Scientist: A phenylalanine on a loop marks this otherwise mostly helical site on an anti-sigma factor antagonist from Desulfovibrionaceae. The binder is an 87-residue miniprotein.

The target sequence is: MGAGWKMESSIDKALIKIIGEVDFTGTPELREEMHDFVKNTAGEVQVDLSELDYLDSSGLASLIELRRILSKEGRSVRIIAVTEQVDRLLNLTQVKSLFGVT

The starting binder is: MSKKEKEILHEDLSALLRVLRAAVELGEPEGTKNLVLAILKYIEGNPFEGFKEKIKEVAKTLDPKKIRELIKEMEKALKKYKKEINQ

A model of the two together, with the target as the first chain:
């Protein structure tokens, strides 16, 4: 029985795509997959959340942590697409500017 | 730590506090616990270091009123930290 989410990635594009629903139960594994993936990439990391139907506050915190990790290497992270639910969470928490979301 | 590194830390810690406030407002107790523990995990060498014991306490109780009070105190610490960066 798999998690209610999955991650797709592209090393060449430094791209992470997260699909499904992520809450506190899935966040620890997602965090590790993202951290492992970015070690093999260079430049700005792009995060596609266009098929992420649900994200809670703990999942959002893992993205902020990813930003912190990358910034220590002089790198950045940008969220390139979101769902309506994720957009509402980003608005509520006022973190869009950290991720280059208008 | 360079000025740029301090500014990035300030931005990230400020964002984490806003996310924690949202977790409390949304009634996400397990998410709130995870956030509080994440702050504790990375507390050394940042302006929240003096709050370590209070953070441990709220992680056990998850009392929304106490967490809101802690957030206000931590916001004050971040404002002081930002002034120090600009000096």
């Amino acid at each position: 029985m798999g998690a209610g989410w999955k991650m797709e990635s592209s090393i060449d594009k430094a791209l992470i795509k997260i699909i499904g629903e992520v809450d506190f139960t899935g966040t620890p594994e997602l965090r590790e997959e993202m951290h492992d993936f970015v070690k093999n990439t260079a430049g700005e990391v792009q995060v596609d959340l266009s098929e992420l139907d649900y994200l809670d506050s703990s999942g959002l915190a893992s993205l902020i942590e990813l930003r912190r990790i990358l910034s220590k290497e002089g790198r950045s992270v940008r969220i390139i697409a979101v769902t309506e639910q994720v957009d509402r969470l980003l608005n509520l928490t006022q973190v869009k500017s950290l991720f280059g979301v208008t | 730590m360079s000025k740029k590194e301090k500014e990035i830390l300030h931005e990230d810690l400020s964002a984490l506090l806003r996310v924690l406030r949202a977790a409390v407002e949304l009634g996400e107790p397990e998410g709130t616990k995870n956030l509080v523990l994440a702050i504790l995990k990375y507390i050394e060498g940042n302006p929240f270091e003096g709050f370590k014991e209070k953070i441990k306490e709220v992680a056990k109780t998850l009392d929304p009123k106490k967490i809101r009070e802690l957030i206000k105190e931590m916001e004050k610490a971040l404002k002081k930290y930002k002034k120090e960066i600009n000096q």

Colleague: The structures and binding effects here all come from prediction, so they are plausible guesses and not measurements. Substitutions are always in the binder, and the residues they contact belong to the target. Each variant is compared with the working design, initially the starting binder.

Scientist: Arg18 hydrogen-bonds to the backbone of target Thr93 and Gln94, and Glu30 rests on that phenylalanine, Phe24. Briefly, what do Arg18 to Ile and Glu30 to Phe do to binding?

Colleague: They are predicted to impair it severely. No reliable pose emerges. Isoleucine cannot make arginine's side-chain hydrogen bonds, which may contribute.

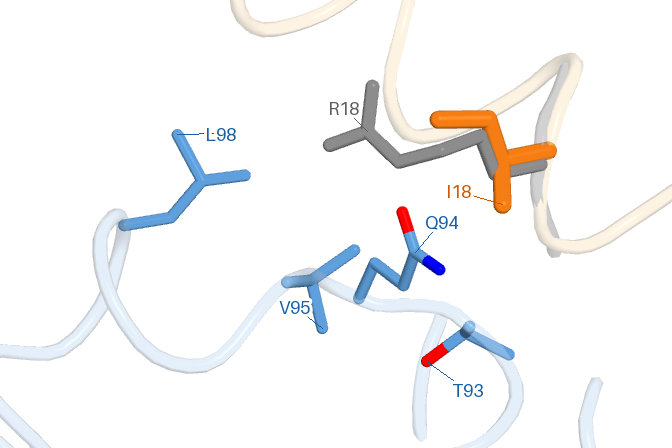
Arg18 to Ile, old side chain gray and new orange, with target Thr93, Gln94, Val95 and Leu98 in blue. Only one of the repeated predictions is pictured each time, with dashes for its possible hydrogen bonds; some don't hold up in repeat predictions, and the text doesn't count them.

Scientist: Are Asp12 to Ile, Val19 to Ile, Gly31 to Glu and Tyr42 to Met worth it? Asp12 pairs with target Arg67, Val19 contacts Leu60, Gly31 grazes Phe24, and Tyr42 hydrogen-bonds to Arg31.

Colleague: Probably not; binding is predicted to fall. The placement becomes uncertain, and losing Asp12's salt bridge is one possible cause.

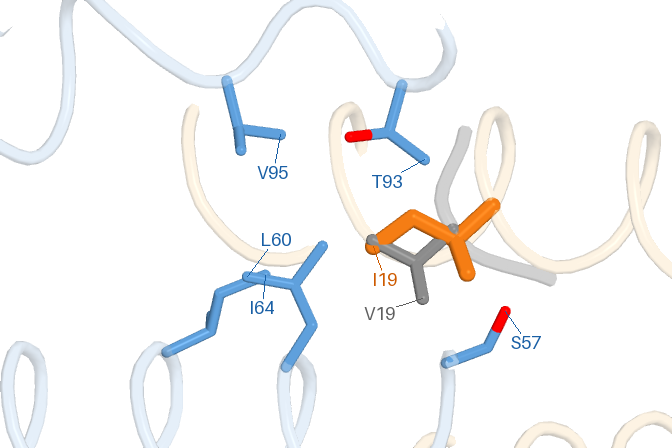
Val19 to Ile, with target Ser57, Leu60 and Thr93.

Scientist: What is the impact of Glu25 to Asn and Tyr42 to Arg? Glu25 only brushes target Leu92, while Tyr42 has its bond to Arg31.

Colleague: Predicted binding strength decreases. There is no dependable pose, but the new arginine might be repelled by target Arg31 and Arg68.

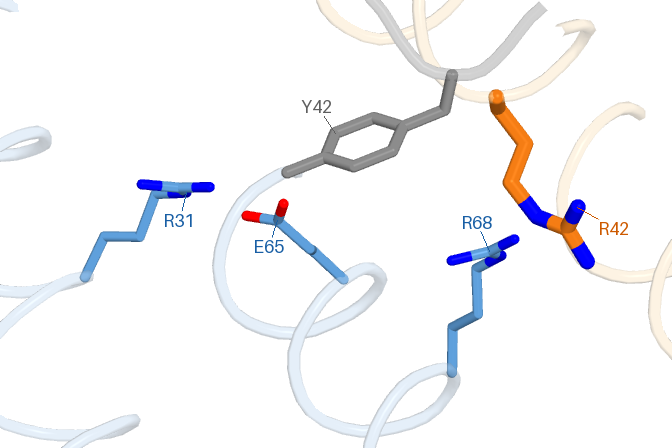
Tyr42 to Arg, with target Arg31, Glu65 and Arg68.

Scientist: Do Glu11 to Tyr, Arg18 to Tyr and Glu28 to Lys improve or worsen binding? Glu11 pairs with target Arg67, Arg18 holds the backbone, and Glu28 hydrogen-bonds to Ser57.

Colleague: They are expected to worsen it greatly. The binder finds no clear position, perhaps because several polar anchors disappear together.

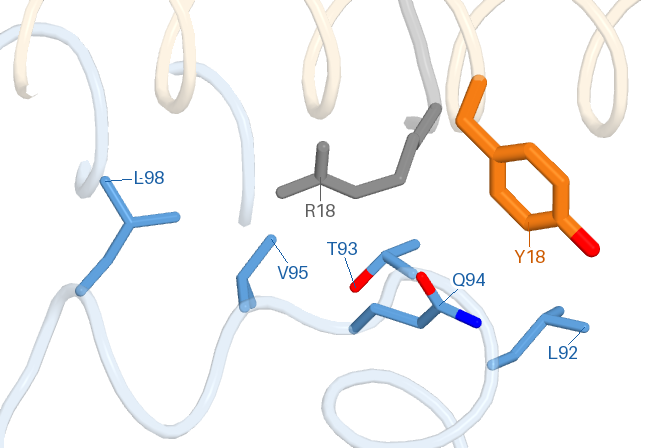
Arg18 to Tyr, with target Leu92, Thr93 and Gln94.

Scientist: How do Glu11 to Asp, Arg18 to Thr and Glu25 to Trp alter recognition? Their contacts are again target Arg67, the Thr93 and Gln94 backbone and, faintly, Leu92.

Colleague: Modelled recognition worsens sharply, leaving the pose unresolved. Aspartate keeps the charge and threonine can hydrogen-bond, but both may be too short to reach the old partners.

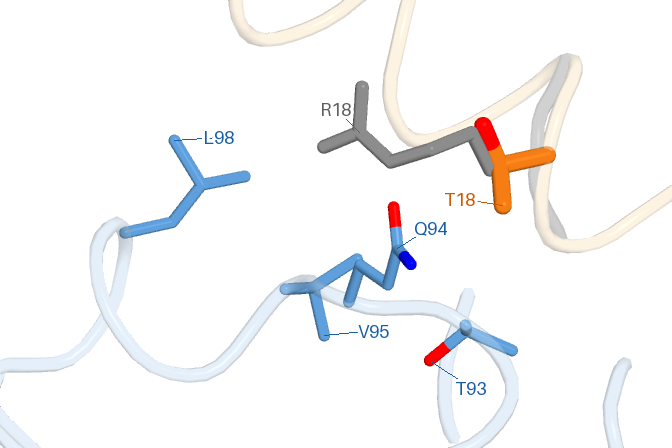
Arg18 to Thr, with target Thr93, Gln94 and Val95.

Scientist: Ile8 lies against target Ser71, Ala23 skims Ser57, and Leu35 contacts Ser57 and Ala61. What about Ile8 to Phe, Ala23 to Lys and Leu35 to Ile?

Colleague: They badly impair predicted binding. No trustworthy arrangement appears; a long lysine may crowd the target near Ser57.

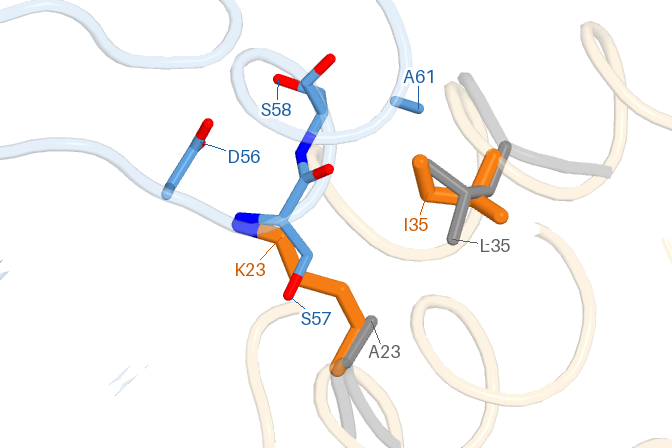
Leu35 to Ile and Ala23 to Lys, laid onto the earlier pose, with target Asp56, Ser57, Ser58 and Ala61.

Scientist: Leu16 sits against target Ala61 and Ile64, and Glu28 bonds to Ser57 near the like-charged Asp56. Are Leu16 to Trp and Glu28 to Ser worthwhile?

Colleague: Probably not; weaker binding is predicted, with an uncertain pose. Tryptophan's bulk or serine's short reach could outweigh any relief of repulsion.

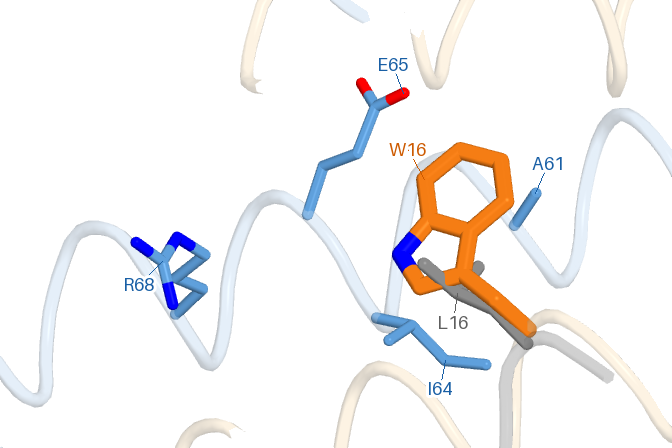
Leu16 to Trp, with target Ala61, Ile64 and Glu65.

Scientist: What impact do Val19 to Ile, Ala23 to Val and Asn34 to Arg have? Val19 meets target Ser57, Leu60 and Thr93; Ala23 hardly reaches Ser57, and Asn34 grazes Phe24 and Ser58.

Colleague: Computed binding strength decreases. Ile19 and Val23 keep the same partners, Arg34 settles against Phe24 and Ser58, and binder Tyr42 gains a backbone hydrogen bond to Arg68. However, binder Ala22 and Leu26 leave Leu92, and Arg18 stops packing against Thr93. Those losses may outweigh the gains.

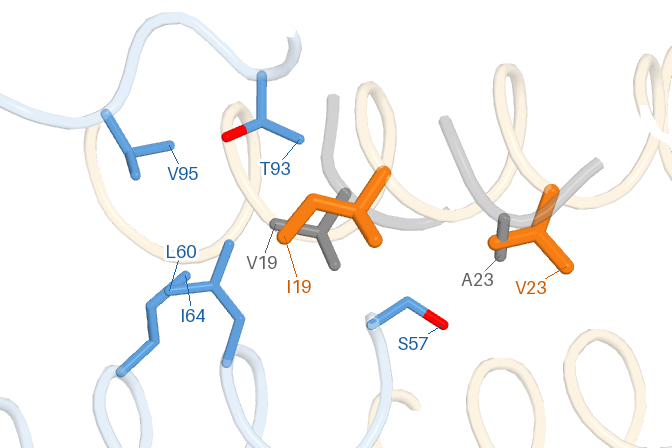
Val19 to Ile and Ala23 to Val, with target Ser57, Leu60 and Thr93.

Scientist: Leu9 brushes target Arg68, Asp12 pairs with Arg67, and Glu30 touches Phe24. Do Leu9 to Pro, Asp12 to Met and Glu30 to Leu help or hurt?

Colleague: They greatly worsen predicted binding, and no convincing complex forms. Proline probably disturbs the binder's first helix, and methionine cannot form the salt bridge.

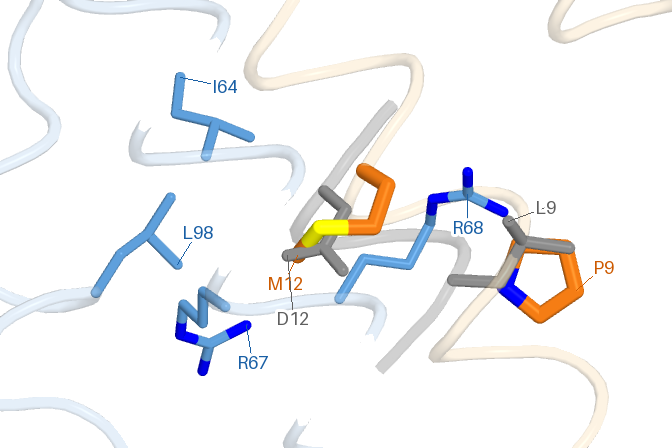
Asp12 to Met and Leu9 to Pro, with target Ile64, Arg67 and Arg68.

Scientist: How does recognition change with Ala15 to Ile, Glu30 to Pro and Ile85 to Leu? Ala15 lightly touches target Ile64, Val95 and Leu98, Glu30 meets Phe24, and Ile85 has no regular partner.

Colleague: Predicted recognition is much worse. Without a settled pose the cause is unclear, though position 15 may lack room for a branched side chain.

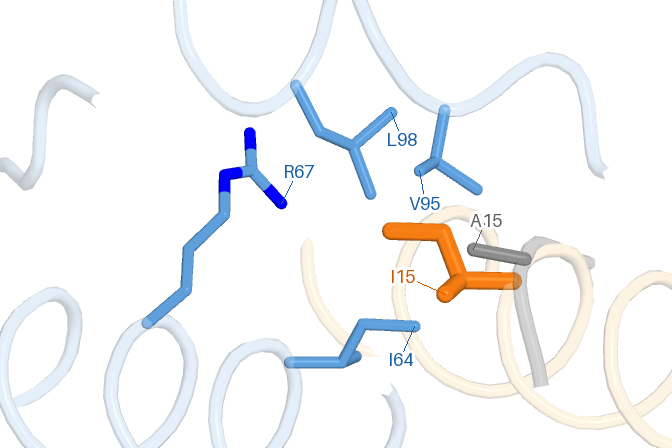
Ala15 to Ile, laid onto the earlier pose, with target Ile64, Val95 and Leu98.

Scientist: Briefly, Glu11 to Ser, Leu16 to Asn and Glu28 to Asp? Their present partners include target Arg67, Ile64 and Ser57, respectively.

Colleague: They severely impair modelled binding, and the placement is unreliable. Asparagine likely suits the nonpolar patch poorly, while the other shortened side chains may miss their polar partners.

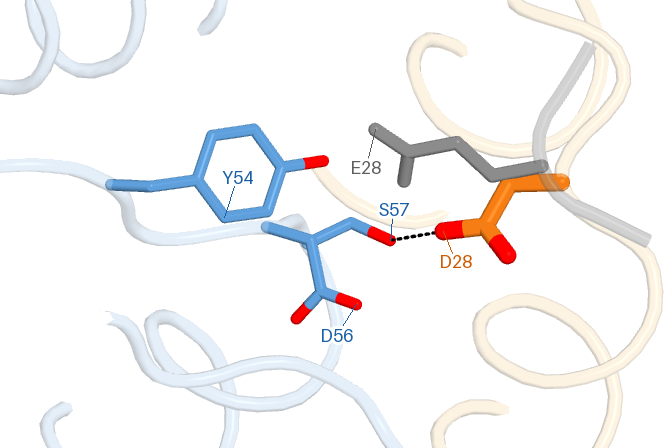
Glu28 to Asp, with target Tyr54, Asp56 and Ser57.

Scientist: Consider Ile8 to Leu, Ala15 to Val, Leu16 to Ile and Leu35 to Phe. Ile8 meets target Ser71, Ala15 skims Ile64, and both leucines contact Ala61. Worth it?

Colleague: Probably not; a steep fall in binding is predicted, with no definite pose. Everything stays hydrophobic, so shape may matter, as may the lower helix preference of valine and isoleucine.

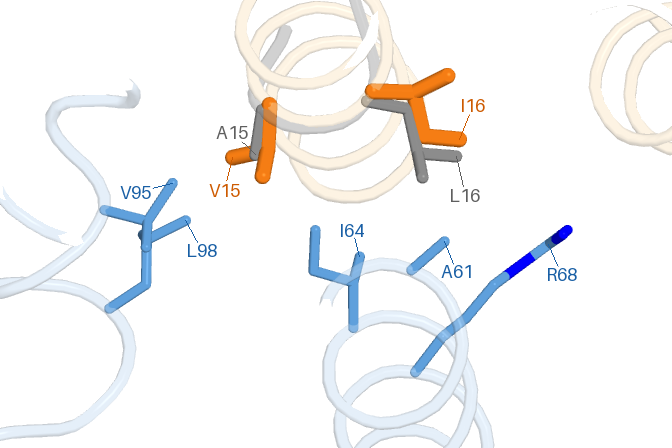
Ala15 to Val and Leu16 to Ile, with target Ala61, Ile64 and Val95.

Scientist: What is the impact of Ala23 to Val, Glu30 to Phe, Leu35 to Met and Lys41 to Tyr? Ala23 and Leu35 adjoin target Ser57, Glu30 touches Phe24, and Lys41 has no lasting contact.

Colleague: Expected binding strength drops sharply. The interface is too uncertain for contacts to explain why.

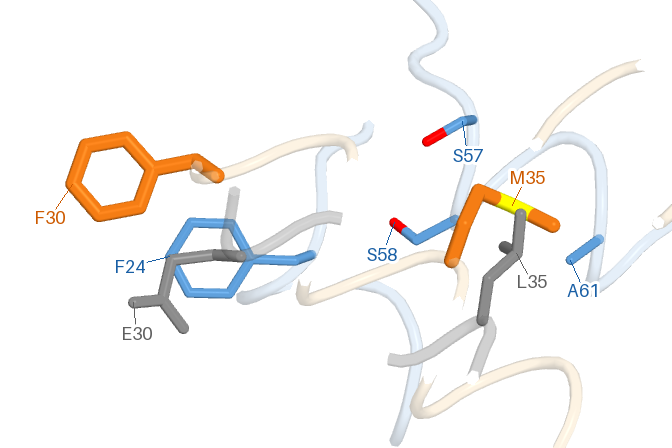
Leu35 to Met and Glu30 to Phe, with target Phe24, Ser57 and Ala61.

Scientist: Do Asp12 to Arg, Leu16 to Ile and Ala23 to Ser improve or worsen binding? Asp12 faces target Arg67 and Arg68, Leu16 meets Ala61 and Ile64, and Ala23 grazes Ser57.

Colleague: They worsen it in the prediction. The binder adopts a different pose, with Arg12 and Ile16 against Leu92 and Ser23 just reaching Ile64. Reversing the charge beside the target's arginines may drive that move.

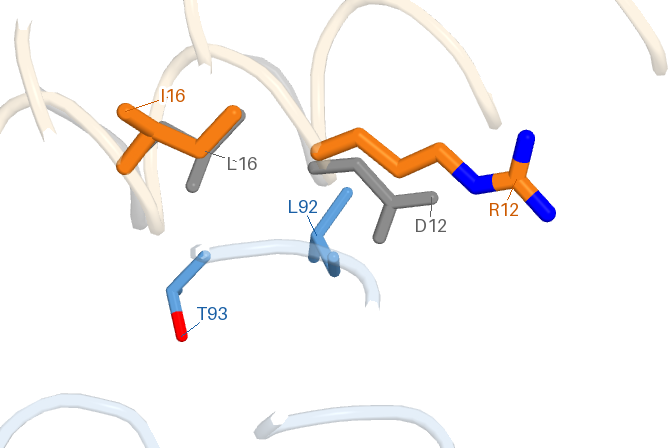
Asp12 to Arg and Leu16 to Ile, with the old binder laid onto the new pose beside target Leu92 and Thr93.

Scientist: How do Ile8 to Glu, Val19 to Ile, Gly31 to Glu and Ile39 to Phe alter recognition? Ile8 touches target Ser71, and Val19 meets Ser57, Leu60 and Thr93. Gly31 brushes Phe24 and Ser58, while Ile39 has no consistent partner.

Colleague: Predicted recognition improves, and this becomes the working design. Glu8 hydrogen-bonds to Ser71, Ile19 adds Ala61, and Glu31 lies against Phe24, Ser58 and the like-charged Asp56. Phe39 makes no stable contact.

Elsewhere, binder Leu9 packs against Arg68, and salt bridges link Asp12 to Arg68 and Lys41 to Glu65. Binder Glu28 moves away from Asp56 but loses its bond to Ser57's backbone. Better polar pairing and fuller packing may both help. Ile19 and Glu31 also appear in an earlier losing variant, so their company seems to matter.

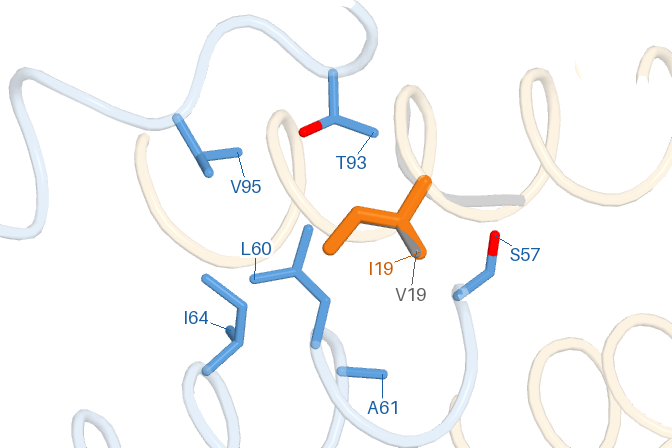
Val19 to Ile, with target Ser57, Leu60, Ala61 and Thr93.

Scientist: Ala22 contacts target Leu92, and Ile43, in a loop, has no regular partner. Briefly, Ala22 to Leu and Ile43 to Phe?

Colleague: They improve predicted binding, and both are carried forward. Leu22 stays against Leu92, and Phe43 reaches Arg68. The added nonpolar surface plausibly outweighs losing Glu11's salt bridge to Arg67 and Arg18's packing against Thr93, though neither substitution can be credited alone.

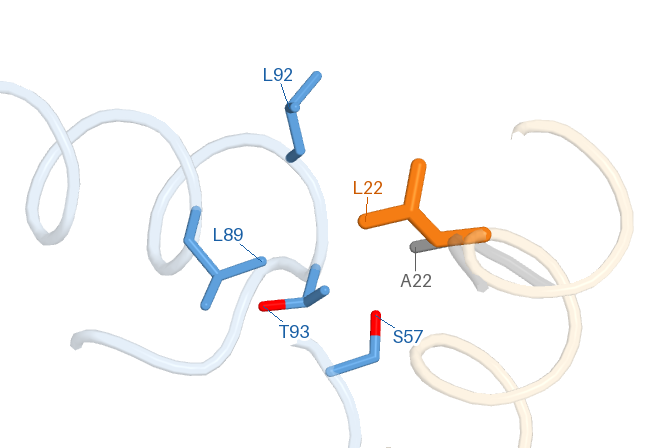
Ala22 to Leu, with target Leu89, Leu92 and Thr93.

Scientist: Are Arg18 to Asn, Leu22 to Lys and Phe43 to Leu worth it? Those residues engage the target's Thr93 and Gln94 backbone, Leu92 and Arg68, respectively.

Colleague: Probably not; binding is predicted to fall a long way, so the working design stays. Asn18 only skims its partners, Leu43 loses Arg68, and Lys22 still meets Leu92, a likely mismatch for a charged residue. Binder Glu11 regains its salt bridge, apparently without compensating.

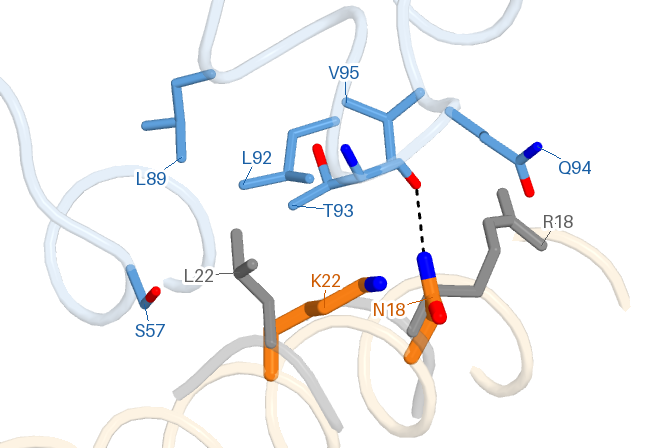
Arg18 to Asn and Leu22 to Lys, with target Leu92, Thr93 and Gln94.

Scientist: What is the impact of Leu35 to Ser, Tyr42 to Met and Lys52 to Glu? Leu35 now contacts target Ser57, and the others have no persistent partner.

Colleague: Predicted binding strength increases greatly, and all three are kept. Ser35 just brushes Ser58, Met42 lies against Glu65, and Glu52 stays out of steady contact. Binder Pro29 replaces Glu30 against Phe24, Glu11 regains Arg67, Glu28 recovers its bond to Ser57's backbone, and Glu31 draws away from Asp56.

A small residue at 35 may let the second helix settle closer, which would fit the losses in variants carrying Ile, Phe or Met there. No variant isolates that effect.

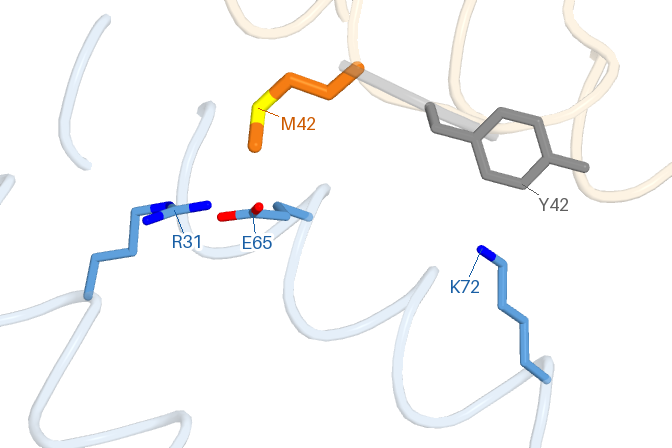
Tyr42 to Met, with target Arg31, Glu65 and Lys72.

Scientist: Which design is best overall?

Colleague: That last one, predicted to bind far better than the start. It carries Glu8, Ile19, Leu22, Glu31, Ser35, Phe39, Met42, Phe43 and Glu52.

Its sequence is: MSKKEKEELHEDLSALLRILRLAVELGEPEETKNSVLAFLKMFEGNPFEGFEEKIKEVAKTLDPKKIRELIKEMEKALKKYKKEINQ

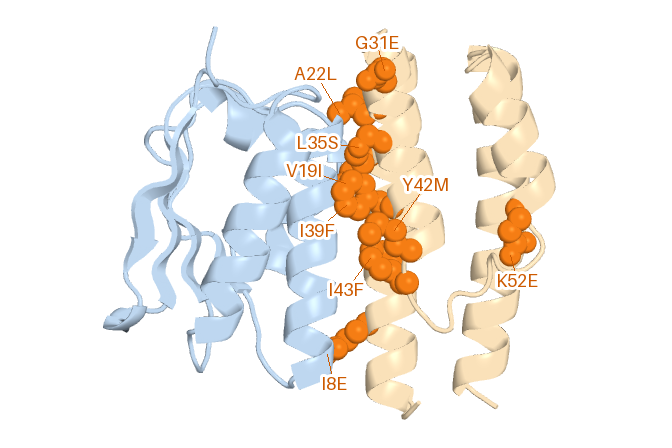
The final complex, target pale blue and binder pale orange, with side chains that differ from the start as orange spheres.

Scientist: So what does this target want from a binder?

Colleague: Along the binder's first helix, the predictions favor acids at 11 and 12 facing target Arg67 and Arg68, and a hydrogen-bonding group at 8 for Ser71. They favor Arg18 reaching the Thr93 and Gln94 backbone, with aliphatic Leu16, Ile19 and Leu22 covering target Ile64, Leu60 and Leu92.

Further along, they favor Glu28 bonding to target Ser57, Thr32 bonding to Asp56, and Pro29 and Glu31 against Phe24. A small residue at 35 goes with large nonpolar ones at 39, 42 and 43 around target Glu65, where Phe39 now also reaches Arg31, Ala61 and Ser62.

They disfavor replacing binder Asp12, Leu16, Arg18 or Glu28, enlarging Ala15 or Ala23, and putting proline in the first helix. Every variant replacing Glu30 also fares badly, although its Phe24 contact is absent from the final design. Since the substitutions always come in groups, the predictions support these combinations more firmly than any single residue.